# Mutations in a minibinder designed against an Actinomycetes DUF305 domain-containing protein

Target, a DUF305 domain-containing protein from Actinomycetes: MRALGTALLLAGLLTGCGASAATEPPRPEPSVSSAFNTTDRAWLQLMVPMDEQLLRVLALADKQAADPAVRRLAASITVTHRAELAQLIALRDRSGAPSTNVHAGHDMPGMMTGPEILALSNTKGAAFDRLLVKNLREHVDQSALVARSVATAGQEPAVKKLAGSIQSTRAGQRKQLAALG

Starting minibinder: MSAKEIMKKFSKALDEYVDIYEEAVKNGGKPTPEQAEKMEKLAAEMMKDVGDPDYLAQIILMRFAQRNQ

The predicted pose of the binder on its target:
């Protein structure tokens, strides 16, 4: 009992290069699912809620941002993140990872807490712009860090390819955010 | 408990876990039996409060990423 639960954590995250003896007990999986390791699945389960939350937050900018440059950047990131999110969801589903309810208690670095979202939603003008840009920088930085990690520790080629694309996209977005102040 | 609160509470256990993982990857191999046992104990300690192995895996990945791999 103890070995099965812990072996899943050990096999998936830390031993992407060779802890096959510590992997889950045999289970029937599609051949596509067997190409994903636990690092791939953890990354997908992390990234989907990060992008979903950011899209909800970015939607506020249309009515609440003062600076047209902030509104334009929010719209640009929205387009990029929608396409990215569709790819992440498709990979998560292929991996067999559960579609977790990411809105319940999921406060990862790079995400806003419920109180932070509430504060932002009740803010307008220059104060909104500053809070949005601050949280966008945090999202961009943290999502780039985890993408770099899965590009190294992941196994599924499609995951590693998407992670590389995300690192590139985040570098561009970081520059655009720096230009705003 | 939020992810940030978990990461603060278990900072030492997370760093020890990630230290072992990084060492195993550097050597191009699997963890030794001793390393795997240590990782299992650390994971079990954190699981008492985390309660969800998928969530714990995400927290470990975030700590690994923040240590700038």
């Amino acid at each position: 009992m103890r070995a099965l639960g812990t072996a899943l954590l050990l096999a998936g995250l830390l031993t992407g290069c060779g802890a096959s003896a510590a992997t889950e007990p045999p289970r029937p999986e599609p051949s596509v699912s067997s190409a994903f390791n636990t690092t791939d699945r953890a990354w997908l389960q992390l990234m989907v809620p990060m992008d979903e939350q950011l899209l909800r937050v970015l939607a506020l900018a249309d009515k609440q941002a003062a600076d047209p440059a902030v509104r334009r950047l929010a719209a640009s990131i929205t387009v990029t993140h929608r396409a990215e999110l569709a790819q992440l969801i498709a990979l998560r589903d292929r991996s067999g990872a559960p579609s977790t309810n990411v809105h319940a208690g999921h406060d990862m670095p790079g995400m806003m807490t419920g109180p932070e979202i509430l504060a932002l939603s009740n803010t307008k003008g220059a104060a909104f712009d500053r809070l949005l840009v601050k949280n966008l920088r945090e999202h961009v930085d943290q999502s780039a860090l985890v993408a770099r990690s899965v590009a190294t520790a992941g196994q599924e080629p499609a995951v590693k390819k998407l992670a590389g694309s995300i690192q590139s996209t985040r570098a561009g977005q970081r520059k655009q955010l720096a230009a705003l102040g | 408990m939020s992810a940030k609160e978990i990461m603060k509470k278990f900072s030492k256990a997370l760093d020890e876990y990630v230290d072992i993982y990084e060492e195993a990857v550097k050597n191009g191999g699997k963890p030794t039996p001793e390393q795997a046992e240590k990782m299992e104990k650390l994971a079990a300690e954190m699981m008492k409060d985390v309660g969800d192995p998928d969530y714990l895996a995400q927290i470990i990945l975030m700590r690994f990423a923040q240590r700038n791999q």

All structures and outcomes here were computed by structure prediction, and none was measured in an assay.

## Helix 3 and the surface around target Ala42

The first mutant changed binder glutamine 58 to aspartate and asparagine 68 to aspartate. Gln58 had packed against target Ala42, Gln45 and Leu46, whereas Asn68 only grazed Arg148. The calculation strongly disfavored the pair, and no reliable complex emerged. A short, charged side chain may fit poorly beside Ala42 and Leu46, although neither mutation was isolated.

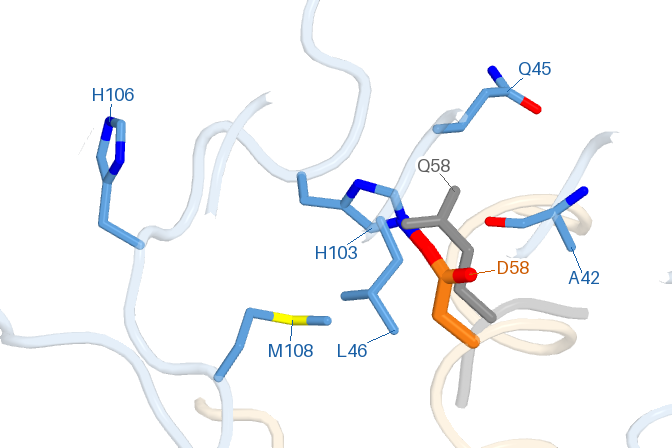
Binder glutamine 58 to aspartate near target Ala42, Gln45 and Leu46, with the old side chain gray, the new one orange and target residues blue. The close-ups each come from a single predicted structure, whose polar contacts are dashed; the discussion ignores those that don't recur across predictions.

Next, binder leucine 56 to tyrosine was combined with alanine 57 to threonine. Leu56 had rested on target Leu9, and Ala57 lay at the edge of contact with Leu9 and Ala42. This mutant came out far behind in the prediction and could not be placed confidently. Added bulk, or threonine's weak preference for helices, may have been responsible.

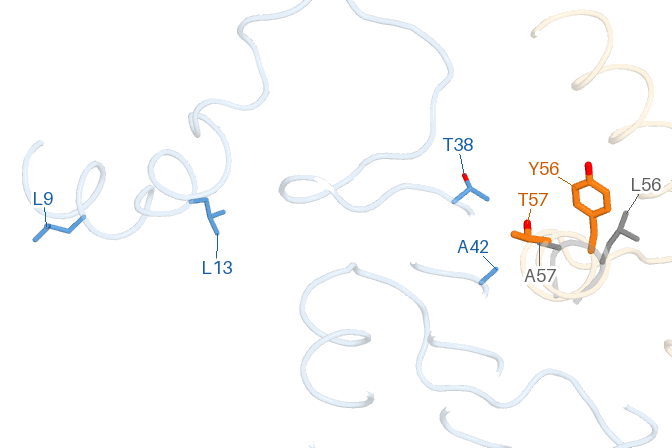
Binder leucine 56 to tyrosine and alanine 57 to threonine, with target Leu9, Leu13, Thr38 and Ala42.

Binder alanine 57 to leucine was then paired with methionine 62 to leucine. Ala57 had only its marginal contacts, while Met62 lay against target Leu46, Pro109 and Val146. The result was a large predicted loss, again without a dependable pose. Crowding at position 57 or altered packing at 62 could each account for it.

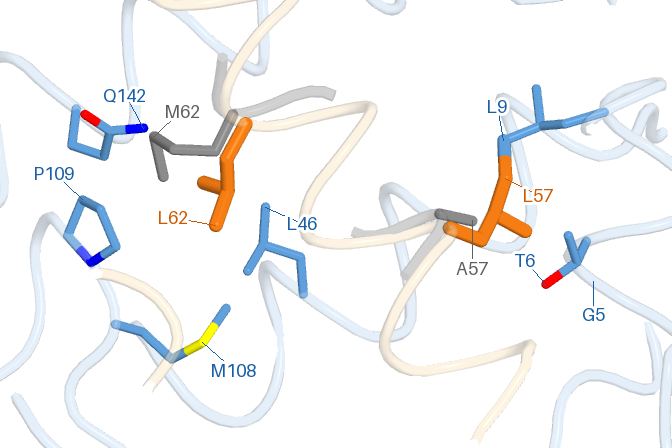
Binder alanine 57 to leucine and methionine 62 to leucine, with target Leu9, Leu46, Met108 and Pro109.

Another mutant carried binder alanine 36 to methionine and glutamine 58 to asparagine. Ala36, in helix 2, had no consistent target contact, unlike Gln58 on Ala42, Gln45 and Leu46. It was far inferior by the score, and its placement was uncertain. Asparagine keeps the amide but is one carbon shorter, so reach may matter, though Met36 could have contributed.

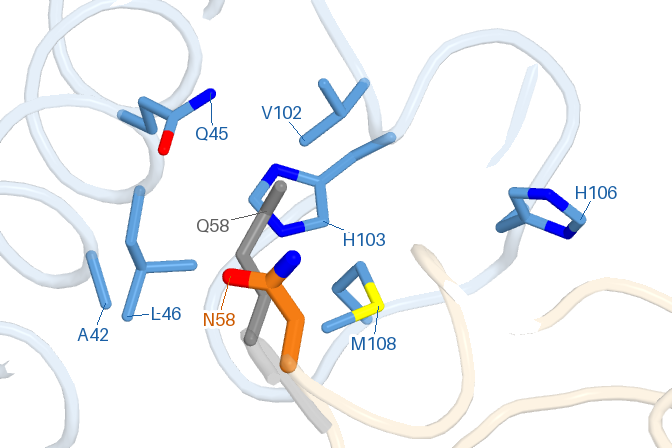
Binder glutamine 58 to asparagine, with target Ala42, Gln45 and Leu46.

Binder leucine 61 to tyrosine, made alone, replaced a side chain seated on target Ala42 and Trp43. The mutant was heavily disfavored. Tyr61 kept both partners, added Thr39, Leu46, Val146 and Ser149, and hydrogen-bonded to the backbone of Val146 and Val150. However, the binder shifted, and its Gln58 left target Ala42 while its Phe64 left Ser149. The larger ring probably made its contacts at its neighbors' expense.

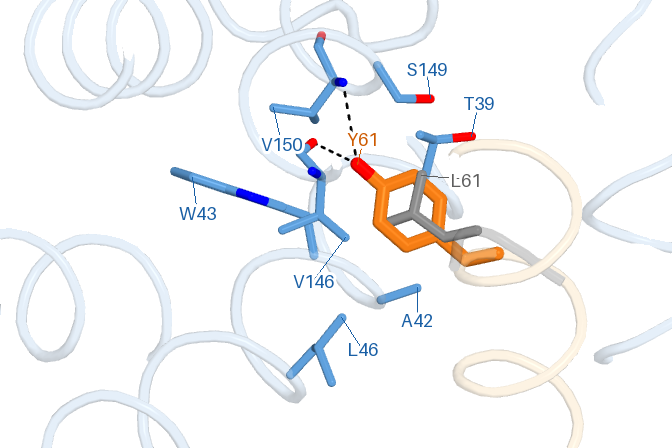
Binder leucine 61 to tyrosine, with target Ala42, Trp43, Val146, Ser149 and Val150.

## The target loop from His103 to Pro109

Binder tyrosine 55 to valine removed a ring that lay against target His106 and Met108. It came out behind the incumbent, still the starting design. Val55 touched only His106, and the pose moved, with a new hydrogen bond from binder Asp54 to target Gln45. Valine was probably too short to span both loop residues.

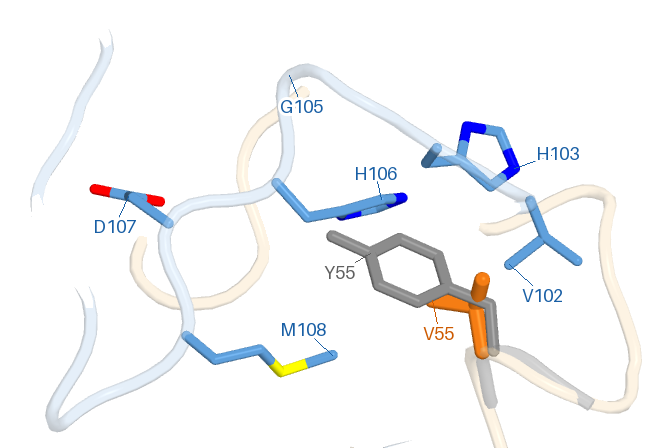
Binder tyrosine 55 to valine, with target His103, His106 and Met108.

Binder glutamate 40 to arginine was tested with methionine 62 to leucine. Glu40, in helix 2, had skimmed target Arg2 and Thr6, and Met62 had contacted Leu46, Pro109 and Val146. The calculation favored this mutant, which became the incumbent. Arg40 made no lasting contact, and Leu62 kept only Leu46. In the shifted pose, binder Leu61 also reached Leu46 and Tyr21 hydrogen-bonded to target Thr39, although Tyr55 lost Met108. Reseating may explain the gain, which could not be assigned to either mutation. The result did show that leucine was tolerated at 62, casting suspicion on Leu57 in the earlier pair.

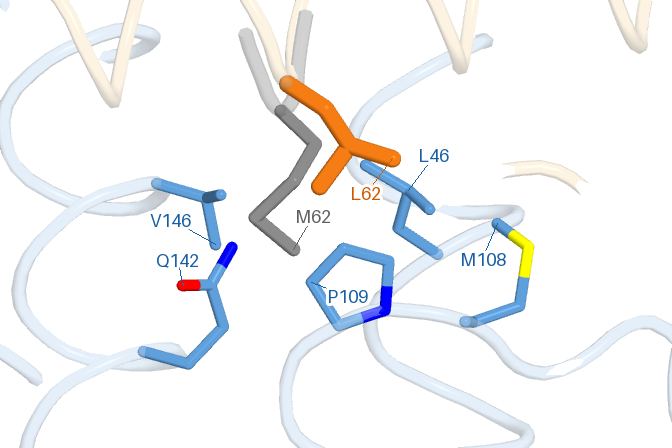
Binder methionine 62 to leucine, with target Leu46, Pro109 and Val146.

At the binder's N-terminus, methionine 1 to serine accompanied serine 2 to tyrosine. The Met1 backbone had hydrogen-bonded to target His106, and Ser2 had packed against Asp107. A large predicted loss followed. Ser1 now lay on Asp107, which Tyr2 hardly reached, and the binder moved. Its Lys4 lost both packing and a salt bridge with Asp107, suggesting that the terminus had slipped out of register with the loop.

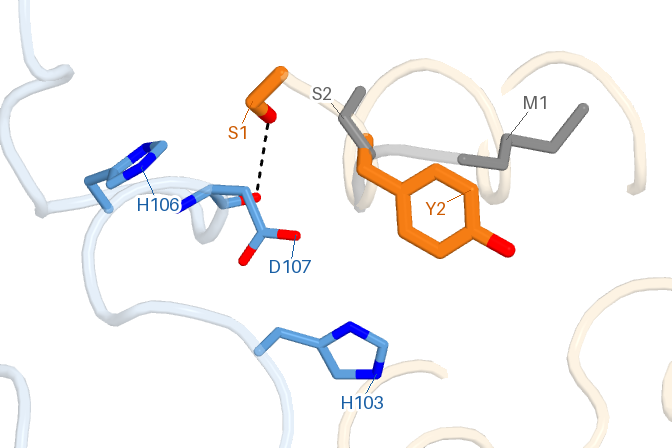
Binder methionine 1 to serine and serine 2 to tyrosine, with target His103, His106 and Asp107.

## Helices 1 and 3 against the target helices

Binder alanine 57 to glycine removed a methyl group that only brushed target Thr38 and Ala42. The mutant was nevertheless far inferior by the score. Gly57 made faint contact with Leu10, Leu13 and Ala42. Binder Gln58 and Leu61 both lost target Leu46, and Tyr21 lost its bond to Thr39. Glycine may have loosened helix 3. Together with the threonine and leucine mutants, this suggested a need for a small, helix-favoring residue.

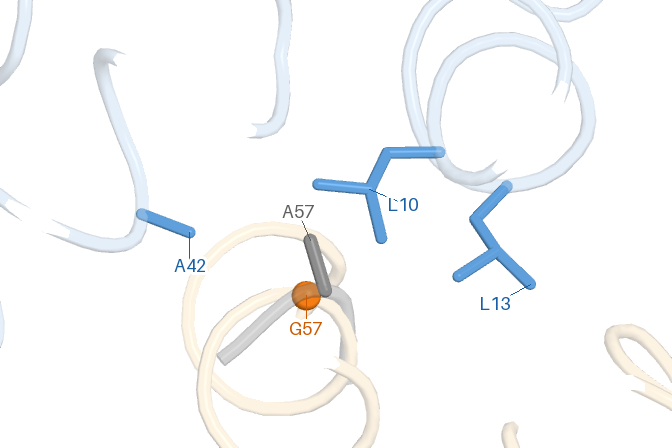
Binder alanine 57 to glycine, with target Leu10, Leu13 and Ala42 and the old binder overlaid on the new pose.

In helix 1, binder tyrosine 21 to phenylalanine deleted the hydroxyl of a residue that hydrogen-bonded to target Thr39 and packed on Ala153. It came out ahead in the prediction and was carried forward. Phe21 retained Ala153 and picked up Leu10. The hydrogen bond was evidently dispensable, and a wholly nonpolar ring may better suit these aliphatic partners.

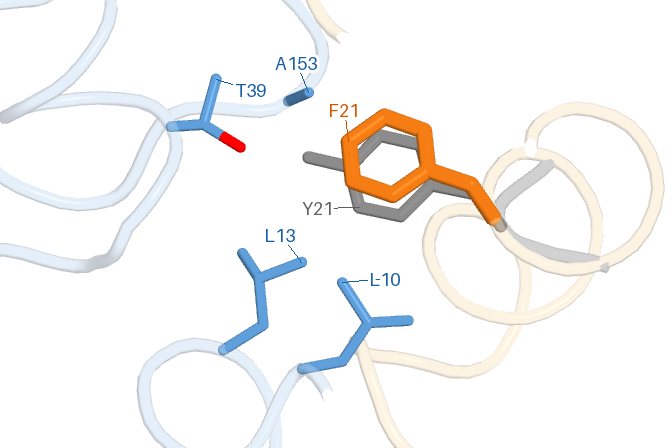
Binder tyrosine 21 to phenylalanine, with target Leu10, Thr39 and Ala153 and the old binder overlaid on the new pose.

Binder aspartate 54 to alanine was combined with glutamine 58 to tyrosine. Asp54 had touched target Gln45 and Pro98, and Gln58 still lay across Ala42, Gln45 and Leu46. The pair was strongly disfavored and yielded no trustworthy pose. A rigid ring may not fit where the slender glutamine did, but trimming Asp54 could also have been costly.

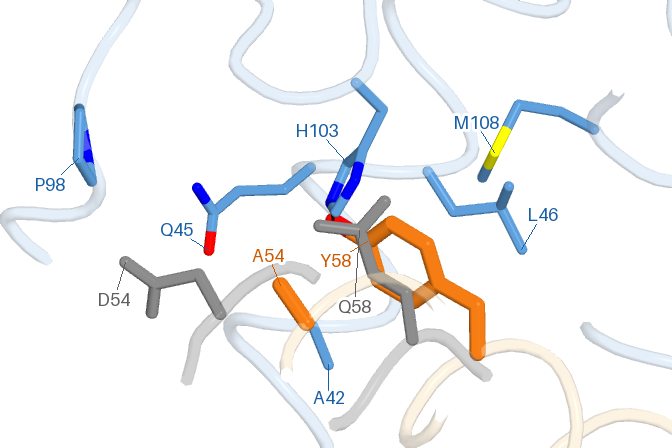
Binder aspartate 54 to alanine and glutamine 58 to tyrosine, with target Ala42, Gln45, Leu46 and Pro98.

The next mutant joined binder serine 2 to threonine with alanine 57 to leucine. Ser2 had rested on target Asp107, and Ala57 had just reached Thr38 and Ala42. It fell far behind in the prediction. Thr2 preserved the Asp107 contact and Leu57 met Leu10, but binder Asp54 lost target Pro98 and Gln58 lost Ala42. Since the lost contacts flanked position 57, bulk there was the likelier cause.

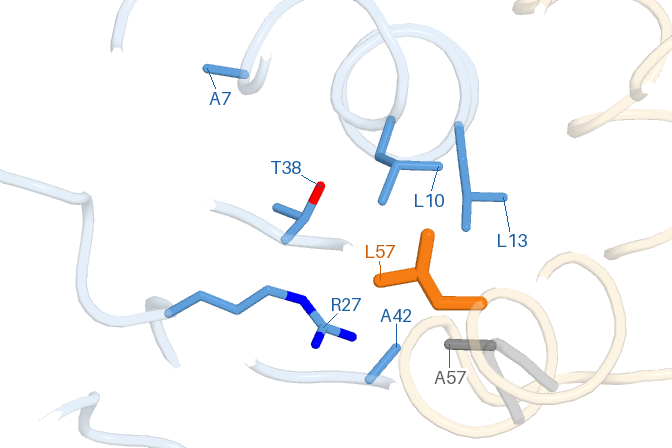
Binder alanine 57 to leucine, with target Leu10, Thr38 and Ala42.

Binder arginine 40 to glutamate, a reversion, was made alongside leucine 62 to phenylalanine. Arg40 had no regular target partner, while Leu62 now sat on Leu46 and Pro109. The outcome was a large predicted loss. Glu40 likewise found no steady partner, and Phe62 added Met108, Gln142 and Val146. The pose shifted, separating binder Lys4 from target Pro109, Asp54 from Pro98 and Leu61 from Ala42. The ring may have overfilled the site, although an effect of the charge reversal could not be excluded.

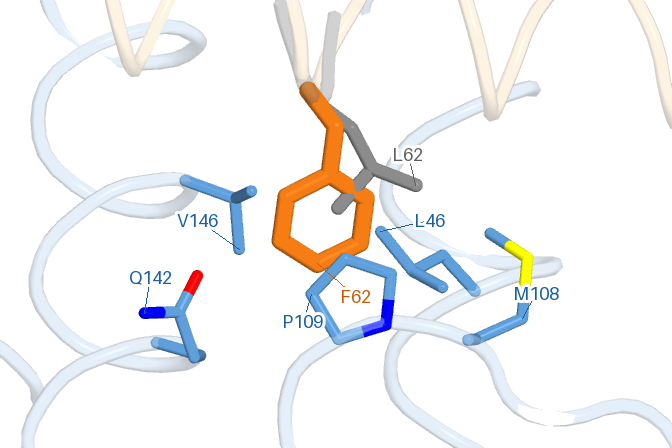
Binder leucine 62 to phenylalanine, with target Leu46, Met108, Pro109, Gln142 and Val146.

## Contacts around target His103 and Asp107

Binder valine 25 to leucine was paired with tyrosine 55 to phenylalanine. Val25 had scarcely reached target Thr152 and Ala153, and Tyr55 lay on His103 and Met108. This mutant was superior by the score and replaced the incumbent. Leu25 packed against Ala153, while Phe55 contacted His103, His106 and Met108. A shift in pose also brought binder Asp52 onto His103. Longer reach at 25 and a closer ring fit at 55 were both plausible contributors.

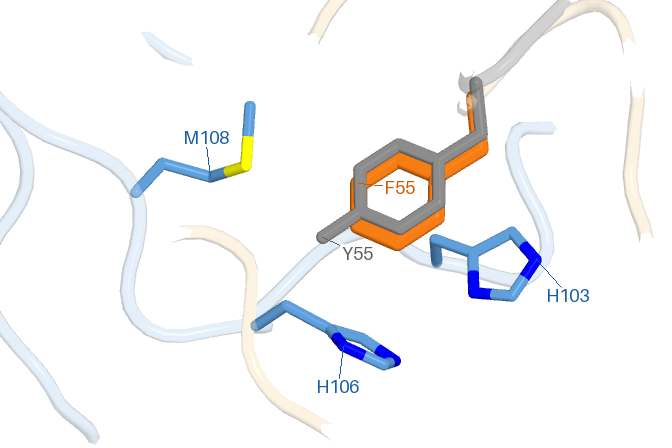
Binder tyrosine 55 to phenylalanine, with target His103, His106 and Met108.

Binder lysine 4 to arginine altered a residue that packed on target Asp107 and Pro109 and held Asp107 through a salt bridge and a backbone hydrogen bond. The prediction was essentially level, so the incumbent kept lysine. Arg4 reproduced all these interactions, although the pose moved and binder Asp52 left target His103. Either long, positive side chain appeared adequate.

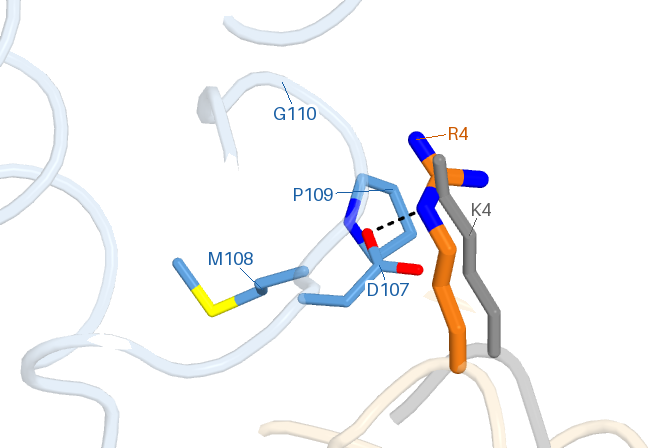
Binder lysine 4 to arginine, with target Asp107, Met108 and Pro109.

Binder alanine 43 to proline came with phenylalanine 55 to valine. Ala43, in helix 2, had no persistent target contact, whereas Phe55 spanned His103, His106 and Met108. The calculation disfavored the combination. Pro43 touched Thr6, Val55 retained only His103, and the displaced binder lost contacts at Asp52, Asp54 and Leu61. This echoed the earlier valine result, though proline may also have distorted helix 2.

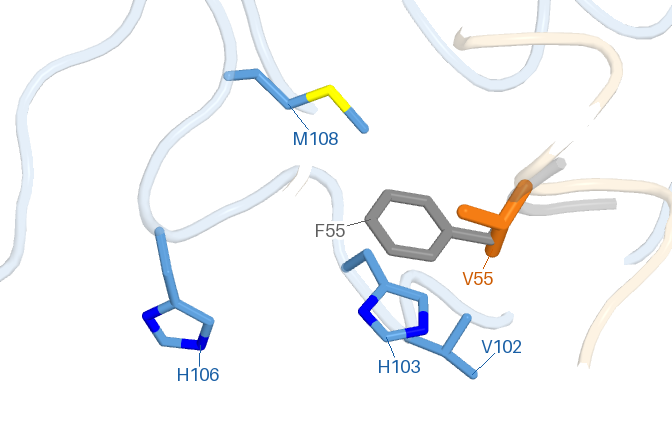
Binder phenylalanine 55 to valine, with target His103, His106 and Met108.

Binder tyrosine 17 to phenylalanine was combined with glutamine 58 to serine. Tyr17 had no stable target partner by this stage, while Gln58 covered Ala42, Gln45 and Leu46. The mutant came out far behind. Phe17 grazed Leu10 and Leu13. In a shifted pose, Ser58 kept Leu46 and hydrogen-bonded to His103 but gave up Ala42 and Gln45. The new bond probably did not compensate for that packing, though Phe17 was not tested separately.

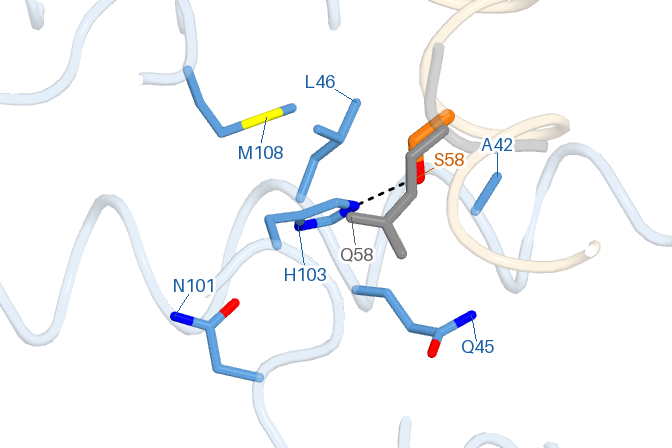
Binder glutamine 58 to serine, with target Ala42, Gln45, Leu46 and His103.

## The final interface

The best design carried five mutations: tyrosine 21 to phenylalanine, valine 25 to leucine, glutamate 40 to arginine, tyrosine 55 to phenylalanine and methionine 62 to leucine. It was far superior to the starting design by the score, and its interface was predicted with confidence.

Final minibinder: MSAKEIMKKFSKALDEYVDIFEEALKNGGKPTPEQAEKMRKLAAEMMKDVGDPDFLAQIILLRFAQRNQ

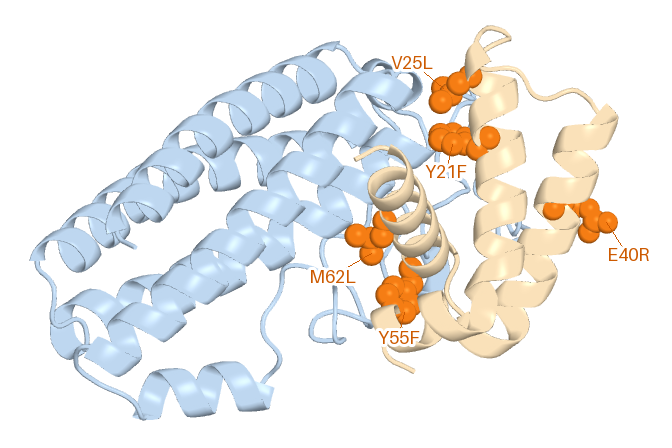
The final complex, with the target pale blue, the binder pale orange and side chains that differ from the start as orange spheres.

The predictions favored an interface centered on binder helix 3, with Gln58 across target Ala42, Gln45 and Leu46, Leu61 on Ala42, Trp43 and Leu46, and Leu62 on Leu46 and Pro109. Every mutant that replaced Gln58 was strongly disfavored, although each carried a second mutation. Position 55 called for an aromatic ring against the target's histidines and Met108, and position 57 for alanine. Binder Phe64 and Ala65 extended the packing along target Leu145 to Ala153.

On helix 1, the calculation favored nonpolar side chains facing target Ala153, most clearly Phe21. At the binder's N-terminus, it preferred the original Met1 and Ser2, with lysine or arginine at 4 to pair with target Asp107. The changes to avoid, by these predictions, were aromatic rings at 61 and probably 62, valine at 55, and glycine or added bulk at 57. Extra contacts brought no predicted benefit when they displaced neighboring ones.